Researcher: The target is a cyclase/dehydrase from Gloeothece, and the binder is a small designed protein. What are the two starting sequences?

Modeller: The target chain is: MLINLTSRIPFPRPLVYATFRDCLVDLVPYIPSVKNIEIKSRQNKPDHIESINEWRGKGEIPGLLKPWIKEDLLTWTEYNIWKEGTFSLEWRIQTHAFTEAVQWAGINHFIDKEGTTLIESQGQLKIDPKGLKNIPPLMRSQAAQVAEKYLAKQVEPNLSLMSEGVRQYLSKQTRQ
The starting binder is: NFEKKKKEFLARIKVNKKEIEKDLEEVDDDDDDKEVLQDLADLADIFTEHAAGADADEIDELIDDFDHVLKVYREFQ

Predicted starting complex, target first:
């Protein structure tokens, strides 16, 4: 499945970009689908920043998948490469459930629009049925489609909610 | 006996598919259960096709795997 999402934030691009990169944990209260985010590492390189974050979600488990997914397995690891020179974020998500089956990666471009910021998020979410080894072989194709639809429903609102969270966060910070 | 086991399994899939389809007719178009019931009906068709072509080495695994389909179905009733 292709991911192609946009969001607009009425603040300057350098400020918006830095807020997503540096203030992620402070944004959690604005994202009701997320229980918490833990920063596992951040490494400054000469031309980029690498970060690893662990997310815990609140999503409902699809009925077809419930026998093979426990609620405590609704965590995923996010691998980020922040390139300030191009105002881009390359991201890759490794789910803890069905880890080998899920390919979830993309790039966010932060675009200056007359002193505001447009975020274009482009990526792919693909679930390989062959990687669903705990699921009976004949069910794997259907399970992959259900899982893909479920994960896609979690992602779209999150970009919009995170962008609103950034807007509110920056409104508070600029008042001080 | 393999032929008897295969015939009984095909009949079991058919009975359960009919129950799933009856439940499908009773749910509203916007009910979350509709998608699961449709998935289960589609799986019943897939198992029928594979069971019809299965040999003695395959049939027991197909029977065990179909029990997972029925487990999902019972959890939604």
């Amino acid at each position: 499945m292709l991911i192609n999402l946009t969001s607009r934030i009425p603040f300057p691009r350098p400020l918006v970009y830095a807020t997503f990169r540096d203030c992620l944990v402070d944004l959690v209260p604005y994202i009701p689908s997320v229980k918490n985010i833990e920063i596992k590492s951040r490494q400054n390189k000469p031309d980029h920043i690498e970060s690893i974050n662990e997310w815990r979600g609140k999503g409902e488990i699809p009925g077809l998948l419930k026998p093979w997914i426990k609620e405590d397995l609704l965590t995923w690891t996010e691998y980020n490469i922040w390139k300030e020179g191009t105002f881009s974020l390359e991201w890759r998500i490794q789910t803890h459930a069905f880890t080998e089956a899920v390919q979830w990666a993309g790039i966010n471009h932060f675009i200056d629009k007359e002193g505001t910021t447009l975020i274009e998020s482009q990526g792919q979410l693909k679930i390989d049925p062959k990687g669903l080894k705990n699921i009976p072989p004949l069910m794997r194709s259907q399970a992959a489609q259900v899982a893909e639809k479920y994960l896609a429903k979690q992602v779209e609102p999150n970009l919009s909610l995170m962008s609103e969270g950034v807007r509110q966060y920056l409104s508070k910070q600029t008042r001080q | 006996n393999f032929e008897k086991k295969k015939k009984e399994f095909l009949a079991r899939i058919k009975v359960n598919k009919k129950e799933i389809e009856k439940d499908l007719e009773e749910v509203d178009d916007d009910d979350d259960d509709k998608e699961v019931l449709q998935d289960l009906a589609d799986l019943a068709d897939i198992f029928t096709e594979h069971a019809a072509g299965a040999d003695a080495d395959e049939i027991d695994e197909l029977i065990d795997d179909f029990d997972h389909v029925l487990k999902v179905y019972r959890e939604f009733q």
Everything said here about structure and binding is computed, read from a model's own scoring of the interface, and none of it is measured.

Researcher: The first trial is D65L, on helix 3 of the binder. How does it compare with the starting design?

Modeller: It is predicted to bind worse, so the starting design remains the parent sequence. There, the binder's Asp65 packs against the target's Pro136, in a loop. With Leu65 the model settles on no dependable placement of the two proteins, so no new contacts can be read. Leucine is greasy and uncharged where aspartate is charged, and that change of character probably suits this spot poorly, though the contacts cannot confirm it.

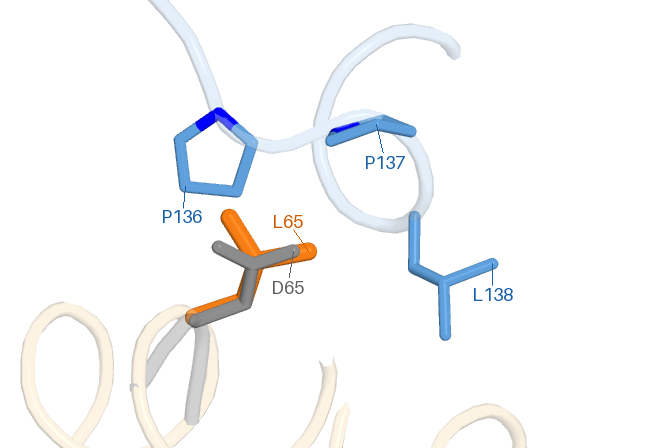
D65L, with the old side chain in gray, the new one in orange and the target's Pro136, Pro137 and Leu138 in blue, the variant being laid onto the earlier design's pose. The close-ups each come from a single predicted structure, whose polar contacts are dashed; the text follows the consensus of the predictions, so the two can differ.

Researcher: Next is a triple substitution on helix 2: D31E, D39H and I46L. What does the model make of it?

Modeller: Predicted affinity is higher, and all three substitutions pass into the new parent sequence. Residue 31 has no steady contact with the target as either Asp or Glu. Asp39 packs on the target's Leu64 and Gln142 and hydrogen-bonds to Gln142; His39 keeps that hydrogen bond and packs on Leu64 and Val146. Residue 46 rests on Leu138 both before and after, while the binder's Leu62, on helix 3, loses its own contact with Leu138. The histidine's larger ring, reaching Val146, may help, but the three changes arrive together and none can be credited alone.

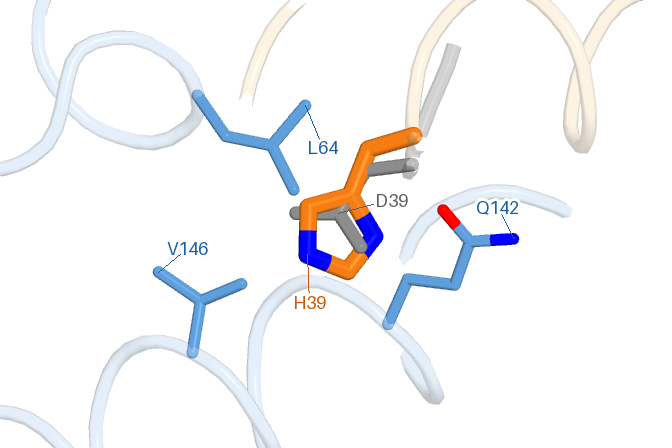
D39H, drawn with the target's Leu64, Gln142 and Val146.

Researcher: What about K34Q, also on helix 2, which swaps a positive charge for a neutral polar group?

Modeller: Predicted affinity is essentially unchanged, and the substitution is not carried forward. Neither Lys34 nor Gln34 makes a steady contact with the target. A side chain that sits clear of the partner would be expected to matter little, and that fits the result.

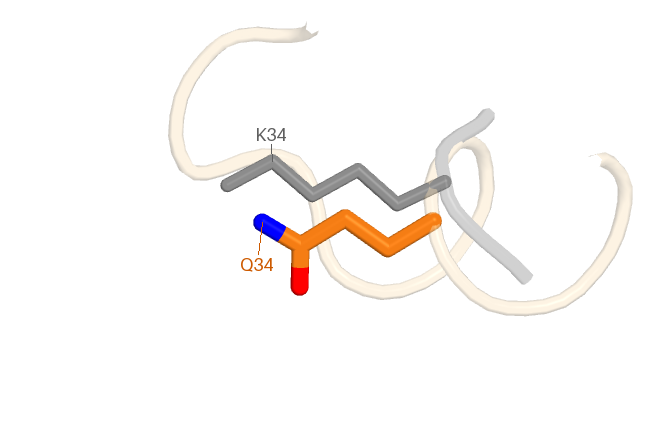
K34Q, where no target residue is close enough to be drawn.

Researcher: The following trial pairs L43A with F47H, both on helix 2. Where does that leave the design?

Modeller: It is predicted to bind far worse, and the parent sequence stands. In the parent, Leu43 packs on the target's Met139 and Gln142, and Phe47 packs on Leu138. With Ala43 and His47 the model no longer finds a placement it can support, so neither residue has a reliable contact. One substitution shrinks a hydrophobic side chain and the other replaces a hydrophobic ring with a more polar one. Losing that greasy surface together is a likely cause, but the trial cannot say which loss costs more.

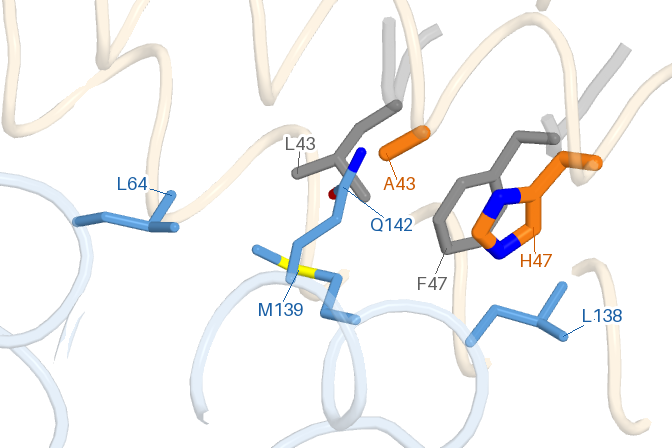
L43A and F47H, drawn with the target's Leu64, Leu138, Met139 and Gln142.

Researcher: Now D42N on helix 2, a single substitution that removes a negative charge and keeps nearly the same size. What is the outcome?

Modeller: There is no real change in predicted affinity, so Asp42 stays in the parent sequence. Both Asp42 and Asn42 make only marginal contact with the target's Gln142. Elsewhere, the binder's Asp32 gains a salt bridge with the target's Lys153, while His39 loses its packing on Leu64 and Leu46 its packing on Leu138. Those gains and losses may roughly offset one another.

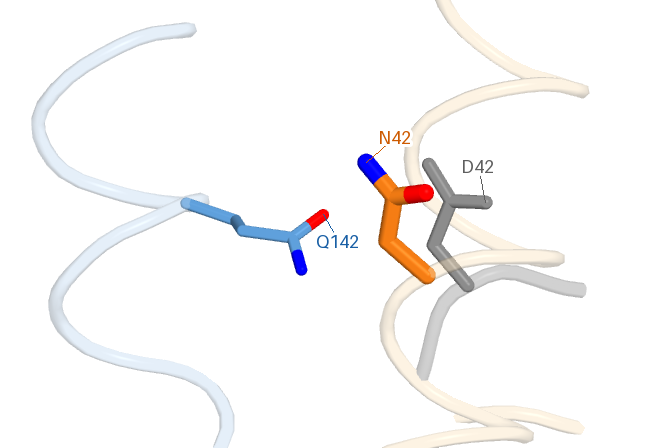
D42N, drawn with the target's Gln142.

Researcher: Two substitutions come next: L43I on helix 2 and K71F on helix 3. How do they fare?

Modeller: Predicted affinity rises, and both enter the parent sequence. Ile43 keeps the packing on the target's Met139 and Gln142 that Leu43 had. The new contact is at position 71: Lys71 has no steady partner, whereas Phe71 packs on the target's Pro67. Asp32 also gains a salt bridge with Lys153, and Leu46 loses Leu138. An aromatic ring against a proline is a plausible source of the gain, but the two substitutions are not separated here.

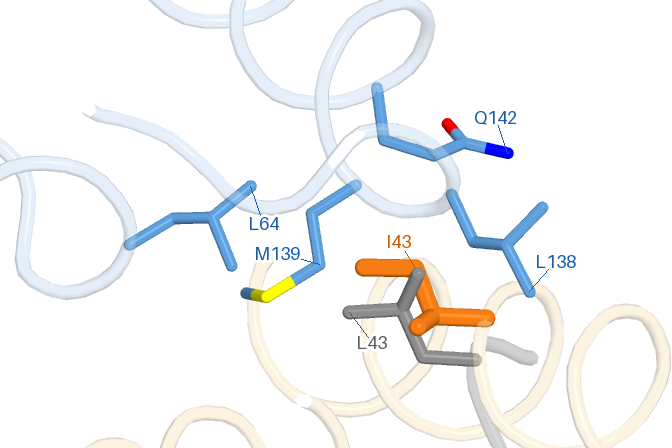
L43I, drawn with the target's Leu64, Leu138, Met139 and Gln142.

Researcher: Back to position 39 with H39L. Does a purely hydrophobic side chain serve as well there?

Modeller: No, it is predicted to bind worse, and His39 is kept. His39 packs on the target's Leu64, Gln142 and Val146 and hydrogen-bonds to Gln142. Leu39 retains only the packing on Gln142. Leucine's side chain cannot form a hydrogen bond, so losing that polar link is a reasonable explanation, along with the lost packing.

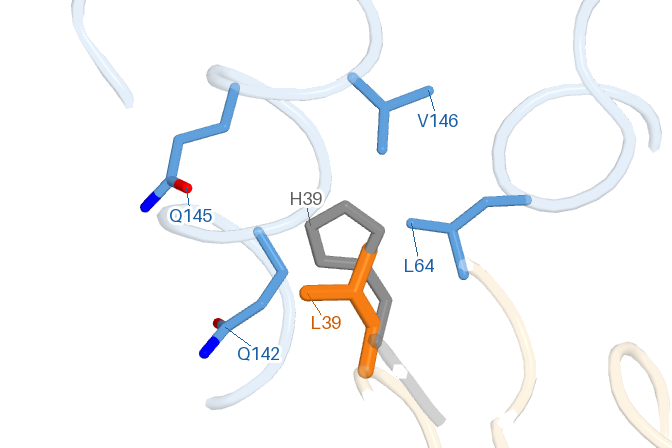
H39L, drawn with the target's Leu64, Gln142, Gln145 and Val146.

Researcher: D42N is tried again, this time on a parent sequence that carries Ile43 and Phe71. What does the model say now?

Modeller: This time predicted affinity is higher, and Asn42 joins the parent sequence. Asp42 barely reaches the target's Gln142, while Asn42 packs on it and forms a hydrogen bond. The salt bridge between Asp32 and Lys153 disappears, yet the overall prediction still improves. A neutral amide appears to pair well with the glutamine here. The same substitution made no difference in the earlier background, where that hydrogen bond did not appear, so its value seems to depend on its surroundings.

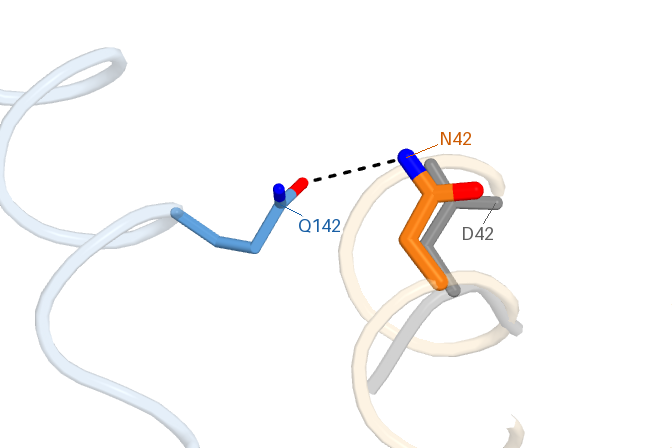
D42N in the later background, drawn with the target's Gln142.

Researcher: Position 65 returns with D65I, a branched hydrophobic residue in place of aspartate. What is predicted?

Modeller: Predicted affinity falls sharply, and Asp65 remains. The parent's Asp65 packs on the target's Pro136; for Ile65 the model gives no placement firm enough to read contacts from. Like leucine before it, isoleucine trades a charged side chain for a greasy one, and this position seems to tolerate neither. The contacts do not reveal why.

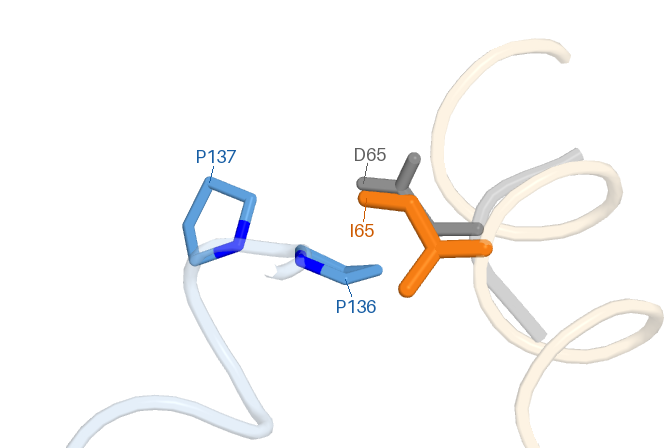
D65I, drawn with the target's Pro136 and Pro137 and laid onto the earlier design's pose.

Researcher: The next trial is V69I on helix 3, which adds a little bulk to a hydrophobic side chain. Does the interface accept it?

Modeller: It is predicted to bind worse, so Val69 stays. Both valine and isoleucine pack on the target's Met139, and the binder's Leu40 even gains packing on Leu64. The listed contacts therefore do not account for the drop. The extra bulk may fit less comfortably, but that is only an inference.

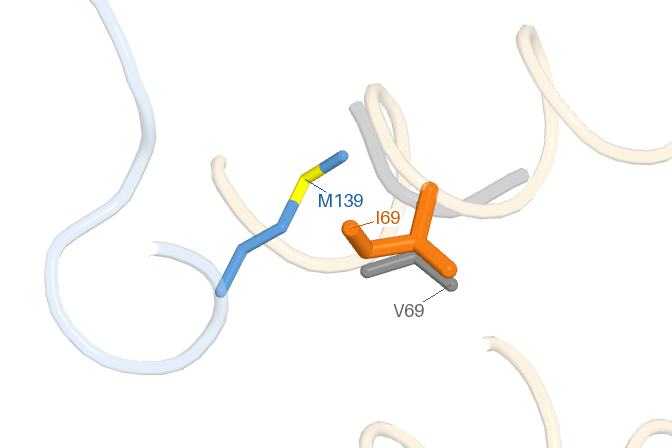
V69I, drawn with the target's Met139.

Researcher: N42Q on helix 2 and V72F on helix 3 are tested together. What happens with two longer or larger side chains?

Modeller: The pair is predicted to bind far worse, and the parent sequence is unchanged. Gln42 keeps both the hydrogen bond and the packing on the target's Gln142. Val72 packs on Leu64, Pro67 and Trp68; Phe72 packs on Gly63, Leu64 and Pro67 instead. Around them, the binder's His39 loses Leu64, His68 loses Pro136 and Phe71 loses Pro67. The bulky ring at 72 may push its neighbours out of place, although the trial does not isolate it from N42Q.

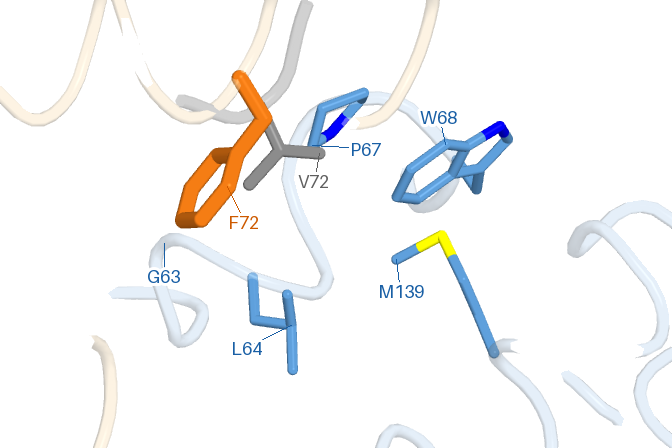
V72F, drawn with the target's Gly63, Leu64, Pro67, Trp68 and Met139.

Researcher: Then three at once: L40F and I43V on helix 2, with V69D on helix 3. What is the result?

Modeller: Predicted affinity is far lower, and none of the three is kept. In the parent, Leu40 only grazes the target's Leu64, Ile43 packs on Met139 and Gln142, and Val69 packs on Met139. The variant has no placement the model trusts, so its contacts are unknown. A charged aspartate facing Met139 is a likely problem, but the blame cannot be divided among the three.

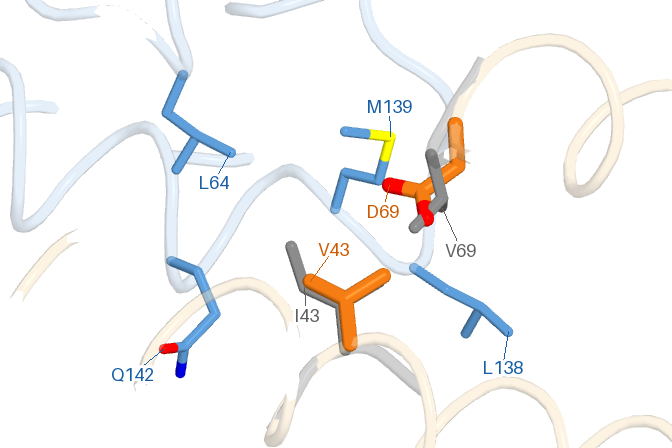
I43V and V69D, drawn with the target's Leu64, Leu138, Met139 and Gln142 and laid onto the earlier design's pose.

Researcher: V36L, on helix 2, lengthens a hydrophobic side chain. How does it compare?

Modeller: It is predicted to bind better and becomes part of the parent sequence. Val36 has no steady contact with the target, whereas Leu36 packs on Leu64. As the only substitution in the trial, it can take the credit: the longer side chain probably adds hydrophobic contact.

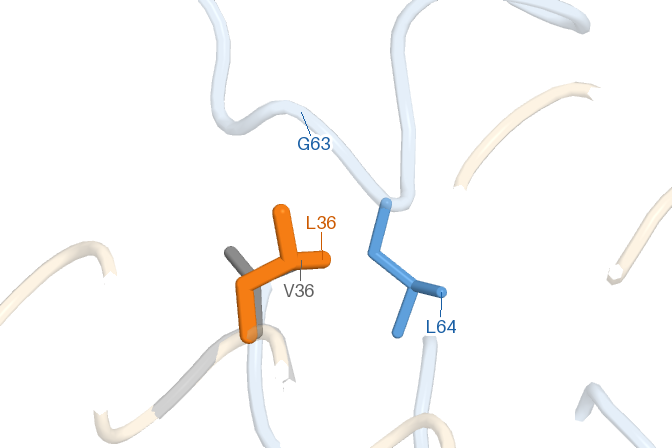
V36L, drawn with the target's Gly63 and Leu64.

Researcher: What does H50K do, near the end of the helix 2 contacts?

Modeller: Predicted affinity barely moves, and His50 is retained. Either residue packs on the target's Leu138. That shared contact may be why the model is indifferent to the swap.

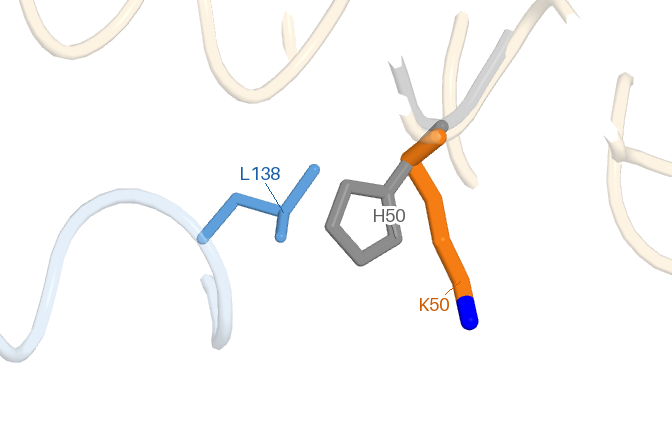
H50K, drawn with the target's Leu138.

Researcher: H50K also appears alongside K7A and E26K, both on helix 1. Does the combination differ?

Modeller: It comes out level with the parent sequence, and nothing is carried forward. Residues 7 and 26 have no steady target contact before or after, and Lys50 again packs on Leu138 as His50 does. Changes away from the interface would be expected to have little direct effect.

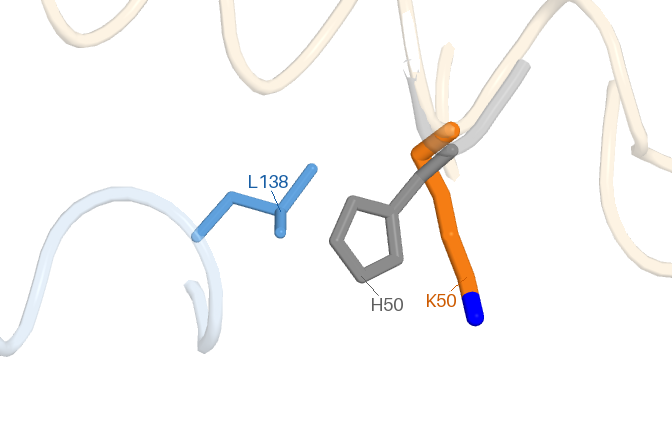
H50K from the combined trial, drawn with the target's Leu138.

Researcher: Which sequence is the overall best, then?

Modeller: It is the parent sequence that gained V36L, which also carries D31E, D39H, D42N, L43I, I46L and K71F. Its predicted affinity is far higher than the starting design's.
The final binder is: NFEKKKKEFLARIKVNKKEIEKDLEEVDDDEDDKELLQHLANIADLFTEHAAGADADEIDELIDDFDHVLFVYREFQ

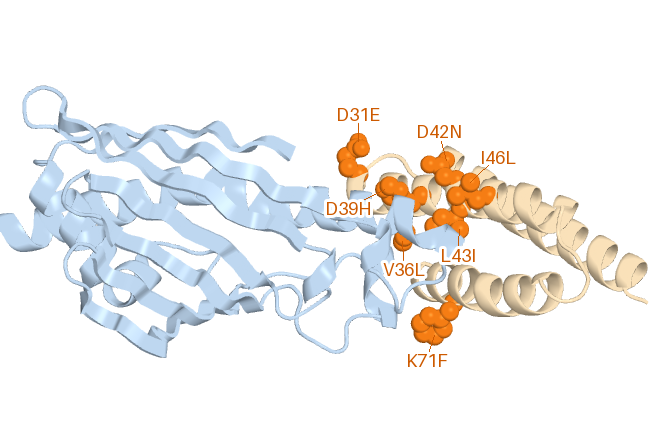
The whole final complex, with the target in pale blue, the binder in pale orange and the side chains that differ from the start as orange spheres.

Researcher: What does this target want from a binder?

Modeller: The predictions favor two helices that combine a greasy core with a few well-placed polar groups. On helix 2, Leu36 reaches the target's Leu64, Ile43 packs on Leu64, Met139 and Gln142, and Phe47 covers Leu138. Position 43 accepts leucine or isoleucine; trimming it to alanine while making Phe47 a histidine is heavily penalised, though only as a pair.

Gln142 rewards polar partners. His39 is favored over leucine, and Asn42 over aspartate in the later background, with both residues hydrogen-bonding to Gln142 in the final model. Glu35 forms a salt bridge with Lys149, but no trial tests it.

On helix 3, a compact valine at 69 is favored over isoleucine against Met139. Val72 packs on Leu64 and Pro67, and a phenylalanine there is suspect, though tested only beside N42Q. Phe71 on Pro67 looks useful, with the caution that it arrived with L43I. Asp65 by Pro136 should not become leucine or isoleucine. His68, against Trp68 and Pro136, is untested.

Position 50 takes histidine or lysine equally well, and position 34 is similarly permissive in the one swap tried. The main things to avoid are greasy replacements at 39 and 65 and added bulk at 69. A charge at 69 also looks risky, though that evidence comes from a combined trial.